The target is the mod subunit of the Campylobacter type III restriction-modification system EcoPI enzyme, possibly a single domain of it: MTALLTTFAVYDGIKLTDEPKRVDLEGYEGYYAQKKLYLINENFNGKNLKALVEKIDSDKEFAPEKIVIYEPSFESSRWRELDEVIKNYANKKNLQISLIARH

The starting binder is an antibody Fv: VH: QVQLVQSGAEVKKPGASVKVSCKASGYTFTSYNIHWVRQAPGQGLEWMGEIIPNDGTTNYNEKFNTRVTMTRDTSTSTVYMELSSLRSEDTAVYYCVLDGLAKLEIYGAYWGQGTTVTVSS VL: DIQLTQSPSFLSASVGDRVTITCSASTSLLLMEWYQQKPGKAPKLLIYTTDKLASGVPSRFSGSGSGTEFTLTISSLQPEDFATYYCHQDLYLPLTFGQGTKLEIK

Predicted starting complex, target first:
């Protein structure tokens, strides 16, 4: 677990005993705890975004209400696509999911 | 076990209105959006709009925005679609559609049986 | 509005054939759905999120694609597969359907 992930998790009030679990999104590693998903690694792409949507759709143990990205790891076009897709998908499925960028 | 049961066929004259009902069962009514889709004879599928049943929010296809009203009654788990100022080209089968999540055992989309609306003079 | 254009509009094939239907989108899409509709019946969802089978759909059906080009494939056509097939995007309002591909068994 990187220092960056630990910092974001502590900022969100995640207990040290509830370390975020690794989540594979077609070869991209995210981290999930307490309905928060952390996307901090570089190279998030369209395959990973599709995998994210599929996991929200099909995995009973995966119901993020907040998705936190490390903004320096994302190109602006990728960030806009992620934001748009998640907003539209959440609206379509009657879900509440917010996207938050952190430095 | 999920069921969408629609009201029966209607015959209308141009200029009239029609209100089609769709009664939902087998799931938590307020948890899923309901869409309305129509199909004119021999034609493809056309999305008319959606209603979010927990708060009644609607999004309409611009083509119908001035003529369509979608409502719901949470006490009877029923949604309604009303189309006004009917024209002959509104002759179609009208479907209500549930958009579900695979993980909730409401797999994919569920469609009502359809309601035939015929508009003729 | 996102336009979906299917090819071919009409297809005749024999039982046991491999059939492929394409759907071209007017803009890049992340996801595509496919529906089957038999005469006098409501459409039935076959494929969601581009390549996942809906519940109860036989494994001879598959979906693929990305960007602007998507396909539905039936690996070994059966008599019950006579139907019209529609691609559908349900992420961007207004939701839209392809014009349909009518498949006849010969």
């Amino acid at each position: 677990m990187t220092a960056l992930l630990t910092t974001f998790a502590v900022y969100d009030g995640i207990k040290l005993t509830d370390e975020p679990k690794r989540v594979d999104l077609e070869g991209y590693e995210g981290y999930y705890a307490q309905k928060k998903l952390y996307l901090i690694n570089e190279n998030f792409n369209g395959k990973n975004l599709k995998a994210l949507v599929e996991k929200i759709d099909s995995d009973k143990e995966f119901a993020p209400e907040k998705i936190v990205i490390y903004e320096p790891s994302f190109e602006s076009s990728r960030w806009r696509e992620l934001d748009e897709v998640i907003k539209n998908y959440a609206n379509k499925k009657n879900l509440q999911i917010s996207l938050i960028a952190r430095h | 076990q999920v069921q969408l049961v629609q009201s029966g066929a209607e015959v209308k004259k141009p200029g009239a209105s029609v209100k089609v009902s769709c009664k939902a069962s087998g799931y938590t009514f307020t948890s899923y959006n309901i869409h309305w889709v129509r199909q004119a004879p021999g034609q493809g599928l056309e999305w008319m709009g959606e209603i979010i049943p927990n708060d009644g929010t609607t999004n309409y296809n611009e083509k119908f925005n001035t003529r369509v009203t979608m409502t719901r009654d949470t006490s009877t788990s029923t949604v309604y679609m009303e189309l006004s100022s009917l024209r002959s080209e509104d002759t179609a089968v009208y479907y209500c559609v549930l958009d579900g999540l695979a993980k909730l055992e409401i797999y994919g989309a569920y469609w009502g049986q359809g309601t035939t609306v015929t508009v003729s003079s | 509005d996102i336009q979906l254009t299917q090819s071919p509009s009409f297809l005749s094939a024999s039982v046991g054939d491999r059939v492929t239907i394409t759907c071209s989108a007017s803009t890049s899409l992340l996801l595509m759905e496919w529906y089957q509709q038999k005469p006098g019946k409501a459409p039935k969802l076959l494929i969601y999120t581009t390549d996942k089978l809906a519940s109860g759909v036989p494994s001879r059906f598959s979906g693929s694609g990305s960007g602007t080009e998507f396909t539905l494939t039936i690996s070994s056509l059966q008599p019950e597969d006579f139907a019209t097939y529609y691609c559908h995007q349900d992420l961007y309002l207004p939701l839209t359907f392809g014009q349909g591909t009518k498949l006849e068994i010969k």

The site comprises helical stretches at target G46–S58 and E84–K93 and the loops that follow them. CDR-H3 bridges the two: VH L101 rests against target D57, K93 and L95, while VH A102 and K103 make backbone hydrogen bonds with D57. VH D99 forms a salt bridge with target K93, VL D90 with K92, and VL D51 with K50. VL L30 and L91 supply nonpolar contacts around target V85.

Nothing here has been assayed; all structures and effects on binding are model predictions. Numbering is sequential along each chain. Binder residues are marked VH or VL, and unmarked residues belong to the target. Each variant is built on and compared with the parent, the best design up to that point.

The first variant combines VH N54R, VH D99G and VL D90S and is far less likely to bind, by the model. No reliable pose emerges. The swaps remove the carboxylates paired with K93 and K92, a plausible cost, although their effects cannot be separated.

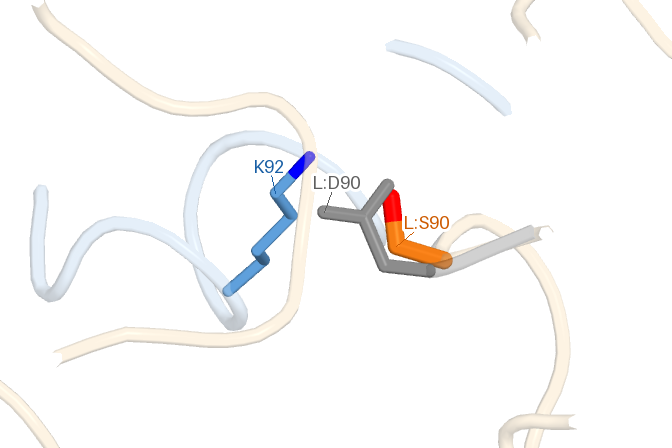
VL D90S beside target K92, overlaid on the parent's pose, with the old side chain gray, the new one orange and target residues blue. Throughout, dashed lines are the polar contacts of just the one model drawn; the text counts only contacts that most of the models share.

With VL L30F and VL D90S, the modelled interaction gets much weaker. The phenylalanine keeps the leucine's contacts with G46, L49, K50 and V85. The serine hydrogen-bonds to K92, whose salt bridge passes to VL E33. These modest changes do not explain so large a drop.

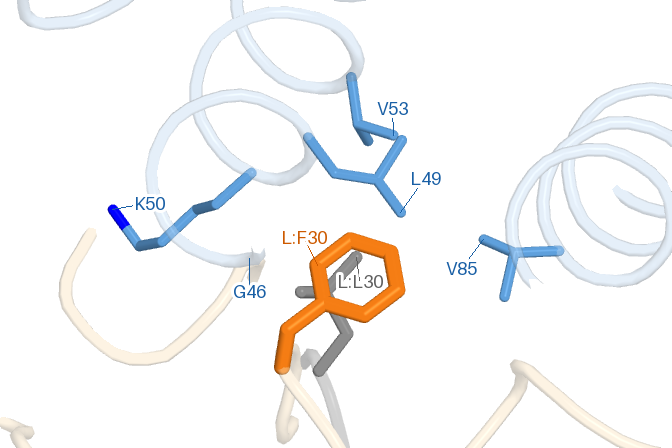
VL L30F among target G46, L49, K50, V53 and V85.

VH I52K, VH I106V and VL L30F together are far inferior by the score. In the parent, VH I52 only grazes N94 and VH I106 has no steady contact, leaving VL L30 as the only well-engaged residue of the three. The variant's placement is uncertain, so the cause remains open.

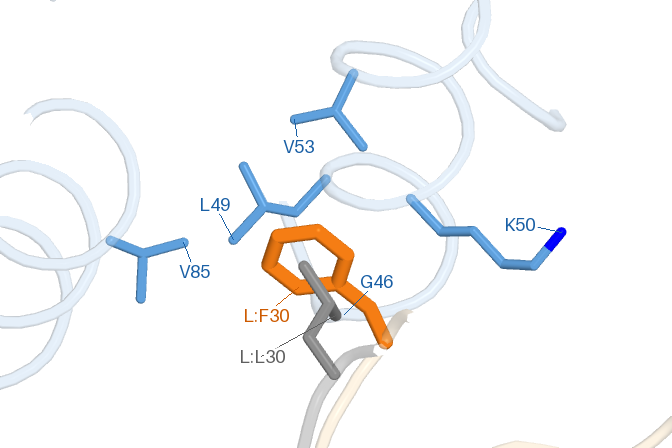
VL L30F with target G46, L49, K50, V53 and V85.

Pairing VH A102S with VL Y92F makes binding much less likely, by the model. One swap adds a hydroxyl beside D57 and S58, and the other removes one from the ring lying against E84. Both are conservative, and no dependable pose is available to explain the loss.

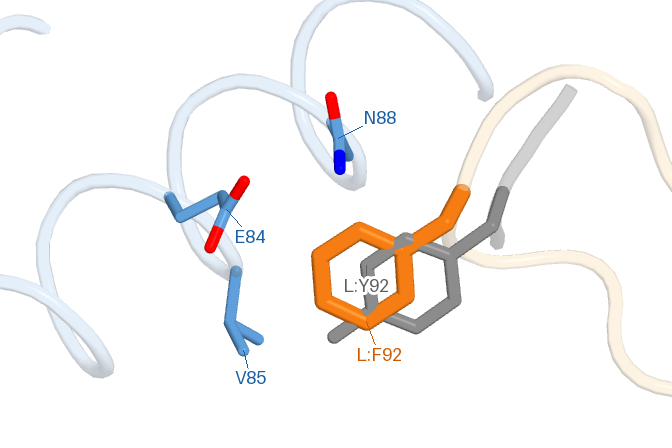
VL Y92F near target E84, V85 and N88.

VH A102W with VL Y92I also weakens the modelled interaction greatly and leaves the docking unresolved. A rigid indole may fit poorly where the CDR-H3 backbone meets D57, or a branched isoleucine may be a poor substitute for the ring against E84.

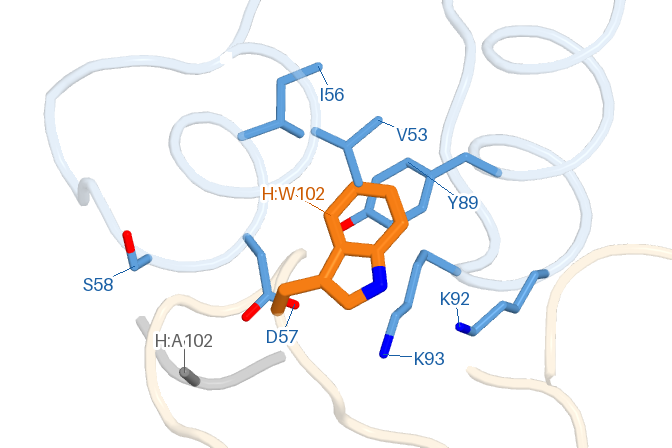
VH A102W overlaid on the parent's pose, with target V53, I56, D57, S58, Y89, K92 and K93.

The variant carrying VH N54R and VH A102N is inferior by the score. The arginine hydrogen-bonds to N94, which the original residue hardly reached. The asparagine keeps the backbone bond to D57 and adds another hydrogen bond to it. However, the alanine's packing against D57 and S58 disappears, as does that of VL K52 against E54, and the new bonds apparently fail to compensate.

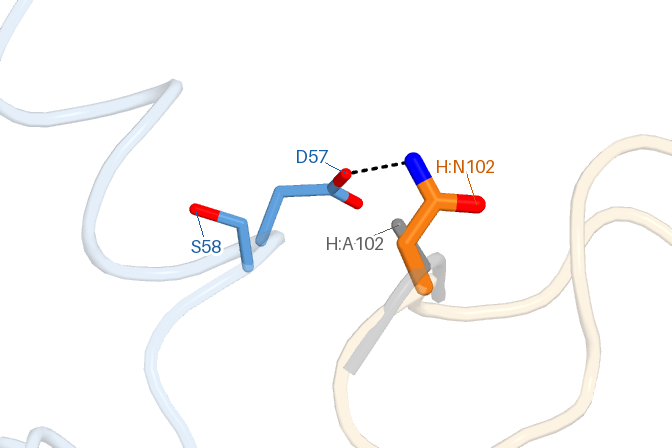
VH A102N beside target D57 and S58.

After VH E105Q, VL L30A and VL D90L, binding is far less likely by the model, which finds no convincing pose. VH E105 had no stable contact. The VL swaps offer likelier explanations: alanine withdraws most of the nonpolar surface facing L49 and V85, and leucine gives the charge of K92 no polar partner.

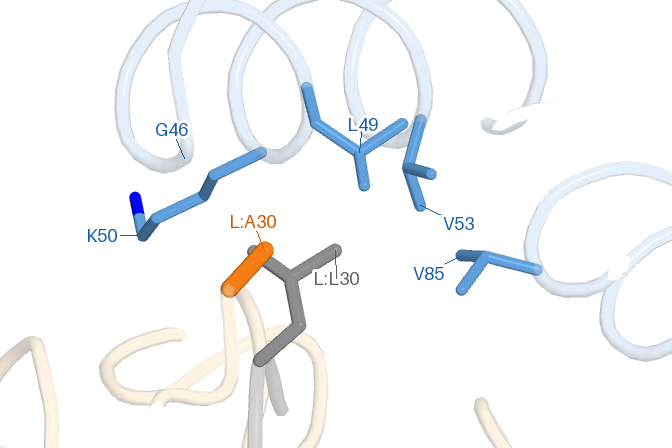
VL L30A with target G46, L49, K50, V53 and V85.

VH N33D, VH K103H and VL Y92F yield a much weaker modelled interaction and no settled complex. In the parent, VH N33 bonds to the backbone of N91 and K92, and VH K103 to that of I56 and F62. Aspartate cannot donate hydrogen bonds to backbone carbonyls, and histidine lacks lysine's reach, so either could contribute.

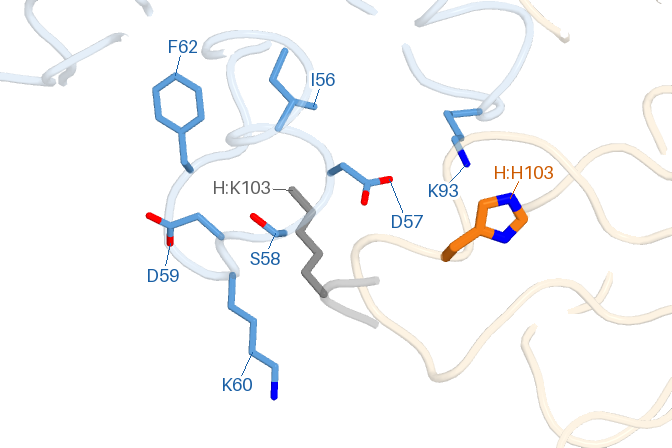
VH K103H overlaid on the parent's pose, with target I56, D57, S58, D59, K60, F62 and K93.

The score rates VH N33S, VH L101H and VL L91T as far inferior, with no trustworthy pose. Serine shortens the group that bonds to N91 and K92. The other swaps put polar residues in place of the leucine against L95 and the one against V85, N88 and Y89, probably eroding nonpolar packing.

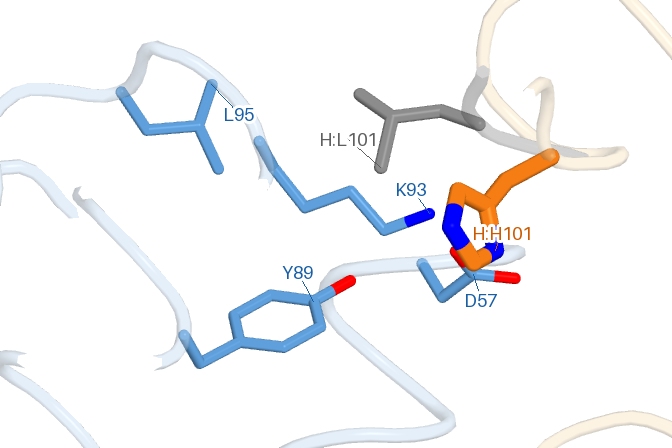
VH L101H overlaid on the parent's pose, with target D57, Y89, K93 and L95.

With VH N54D, VH L101K and VL K52D, the model again finds binding much less likely and cannot place the Fv reliably. Charge repulsion is a possible cause: the new lysine would lie near K93, and the VL aspartate near E54.

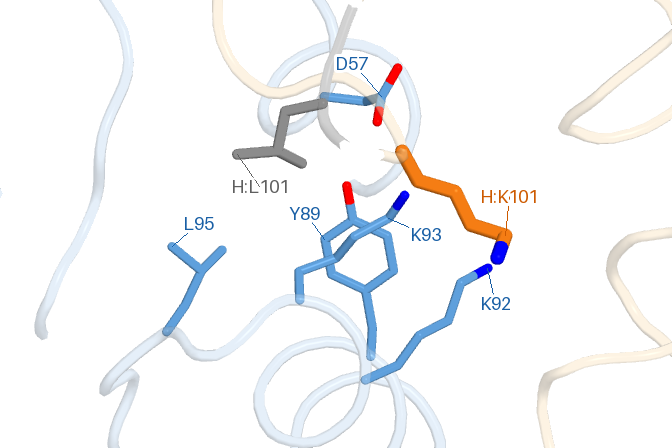
VH L101K overlaid on the parent's pose, with target D57, Y89, K92, K93 and L95.

VL L30F alone weakens the modelled interaction. The ring still touches G46, L49 and V85 but loses K50, and VL L91 loses N88 and Y89. New contacts of VH N33 with N94, VH A102 with D57 and VL L31 with V53 do not make up the difference. Leucine appears to fit this surface better, and the swap may have contributed to the earlier losses that included it.

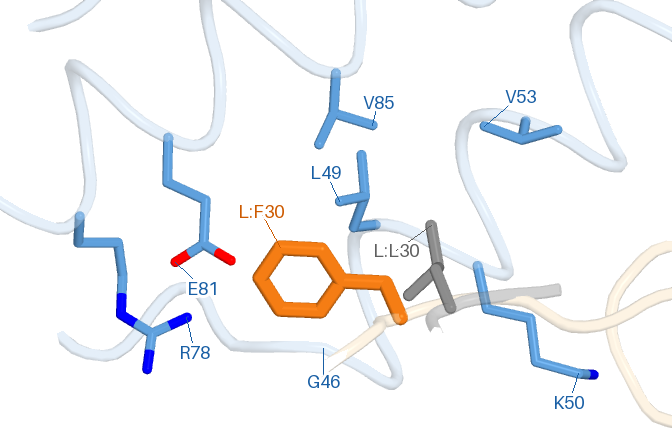
VL L30F with target G46, L49, K50, V53, R78, E81 and V85.

VH K103N, VL L30M and VL L31V are collectively far inferior by the score, and the pose is indeterminate. Asparagine is probably too short to reproduce the lysine's contacts along I56–F62. The VL swaps stay nonpolar but reshape the surface facing K50 and V53, and may share responsibility.

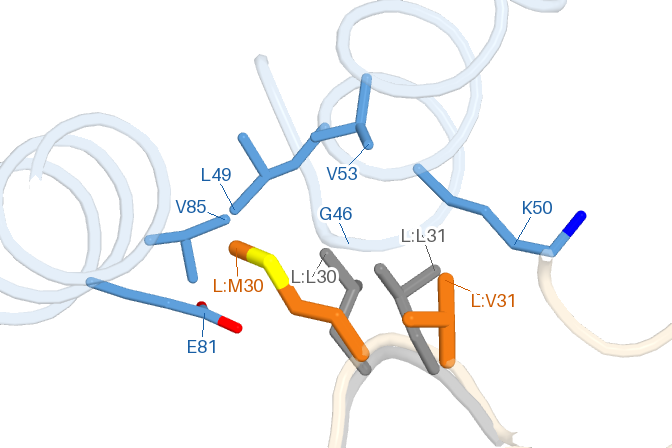
VL L30M and L31V overlaid on the parent's pose, with target G46, L49, K50, V53, E81 and V85.

Combining VH K103N with VH E105Q and VL D51Y makes the modelled interaction far weaker, again without a credible pose. Besides shortening VH K103, this variant removes the aspartate paired with K50. Any relief of that aspartate's repulsion with E54 is evidently insufficient.

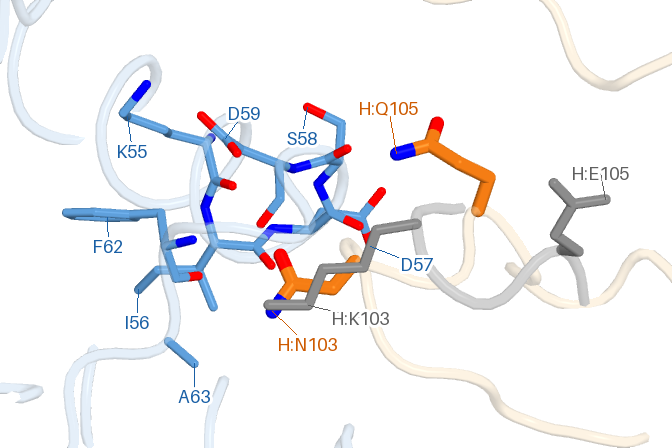
VH K103N and E105Q overlaid on the parent's pose, with target K55, I56, D57, S58, D59, F62 and A63.

The variant with VH S31T, L101M and A102R is more likely to bind, by the model, and becomes the parent. The threonine retains the backbone bond to N94. Methionine keeps the leucine's contacts and also reaches I56. Arginine preserves the backbone bond and packing at D57 and S58 while adding a hydrogen bond to S58. Elsewhere, VL E33 pairs with K92, and VL K52 trades its contact with E54 for an approach to the like-charged K50. Flexible nonpolar packing and a positive charge near D57 may explain the gain, but no swap is isolated.

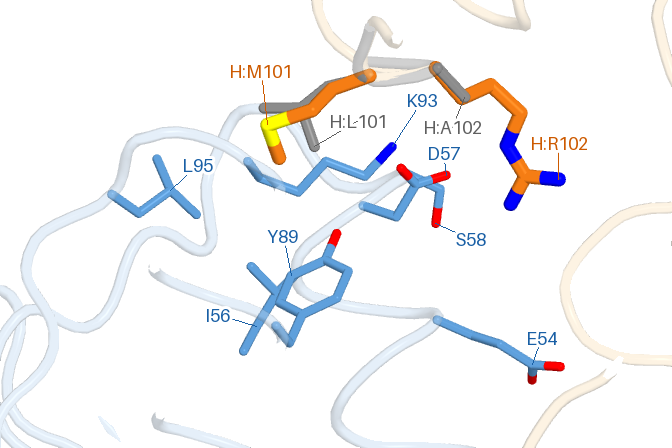
VH L101M and A102R with target E54, I56, D57, S58, Y89, K93 and L95.

Adding VH Y32S and VL D90S gives a design superior by the score, and both swaps are carried forward. The VH serine brushes N94, where the tyrosine had no lasting contact. The VL serine replaces a salt bridge to K92 with a hydrogen bond, and VH R102 stops packing against S58. Since this parent already pairs K92 with VL E33, the aspartate may be dispensable. The earlier losses containing VL D90S had different accompanying swaps and a different parent.

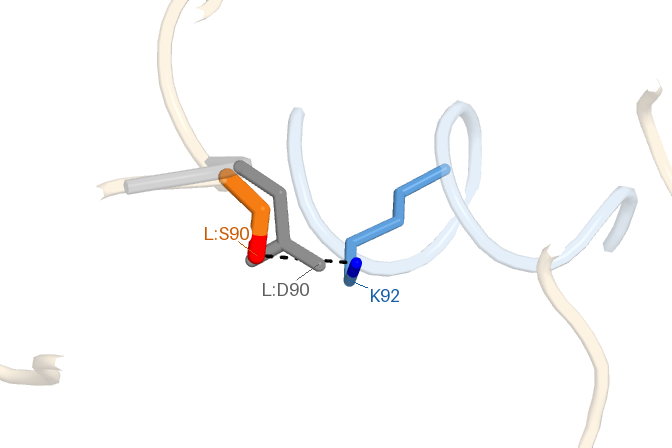
VL D90S beside target K92.

With VH I52K alone, the modelled interaction gets stronger, making this the new parent. The isoleucine had only skimmed N94, whereas the lysine hydrogen-bonds to both the backbone and side chain of N91. VH E50 also bonds to N91, while VH T30 loses its backbone bond to N94. A long donor seems to suit this polar helix end, so the earlier loss containing this swap probably reflects its companions or its background.

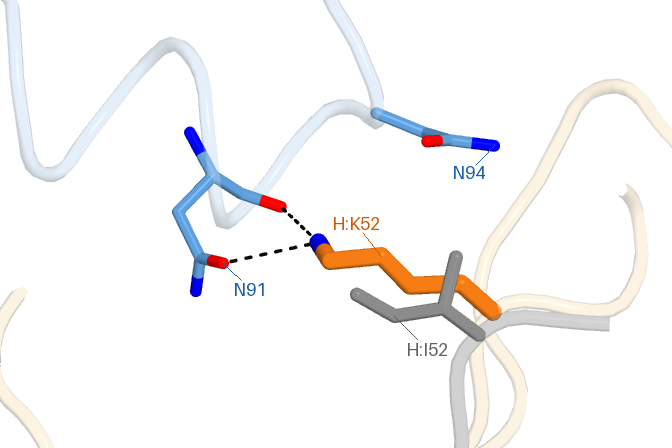
VH I52K near target N91 and N94.

VH T31H, VH M101S and VL S90D together are less likely to bind, by the model, and the parent stands. Histidine, like the threonine, makes only marginal contact with K93 and N94. Aspartate restores its salt bridge to K92, and VH T30 regains N94. The serine, however, loses L95 and scarcely reaches D57 and K93. VH D99 also releases K92 and K93, and VH R102 loses its backbone-to-backbone bond with D57. This suggests that a sizeable nonpolar residue at VH 101 holds CDR-H3 in place.

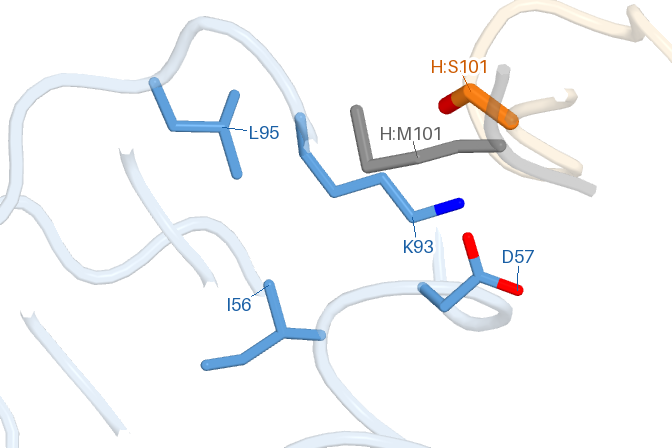
VH M101S with target I56, D57, K93 and L95.

The best design carries VH S31T, Y32S, I52K, L101M and A102R with VL D90S. It is far superior to the start by the score, and its interface is predicted with confidence: VH: QVQLVQSGAEVKKPGASVKVSCKASGYTFTTSNIHWVRQAPGQGLEWMGEIKPNDGTTNYNEKFNTRVTMTRDTSTSTVYMELSSLRSEDTAVYYCVLDGMRKLEIYGAYWGQGTTVTVSS VL: DIQLTQSPSFLSASVGDRVTITCSASTSLLLMEWYQQKPGKAPKLLIYTTDKLASGVPSRFSGSGSGTEFTLTISSLQPEDFATYYCHQSLYLPLTFGQGTKLEIK

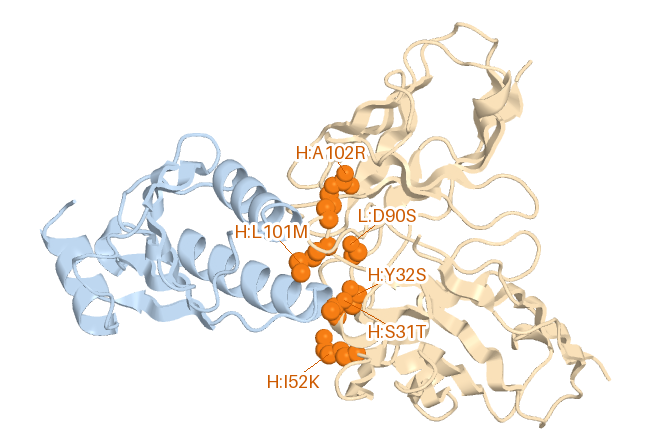
The whole final complex, with the target pale blue, the binder pale orange and the side chains that differ from the start as orange spheres.

Against this target, the predictions favor a CDR-H3 with a nonpolar leucine or methionine at VH 101 against K93 and L95, arginine at VH 102 beside D57, and lysine at VH 103 reaching the backbone of I56 and F62. Around N91, they favor hydrogen-bond donors, namely VH N33 and K52. The target's lysines take acidic partners: VH D99 for K92 and K93, VL E33 for K92, VL D51 for K50 and VH E105 for K60. In that setting, serine suffices at VL 90. Leucines at VL 30 and 91 cover the patch around V85, with VL Y92 against E84.

The predictions argue against phenylalanine at VL 30, polar or charged residues at VH 101, and shorter replacements for VH K103. Only the preferences for leucine over phenylalanine at VL 30 and lysine over isoleucine at VH 52 rest on single swaps; the others are inferred from combined swaps and modelled contacts.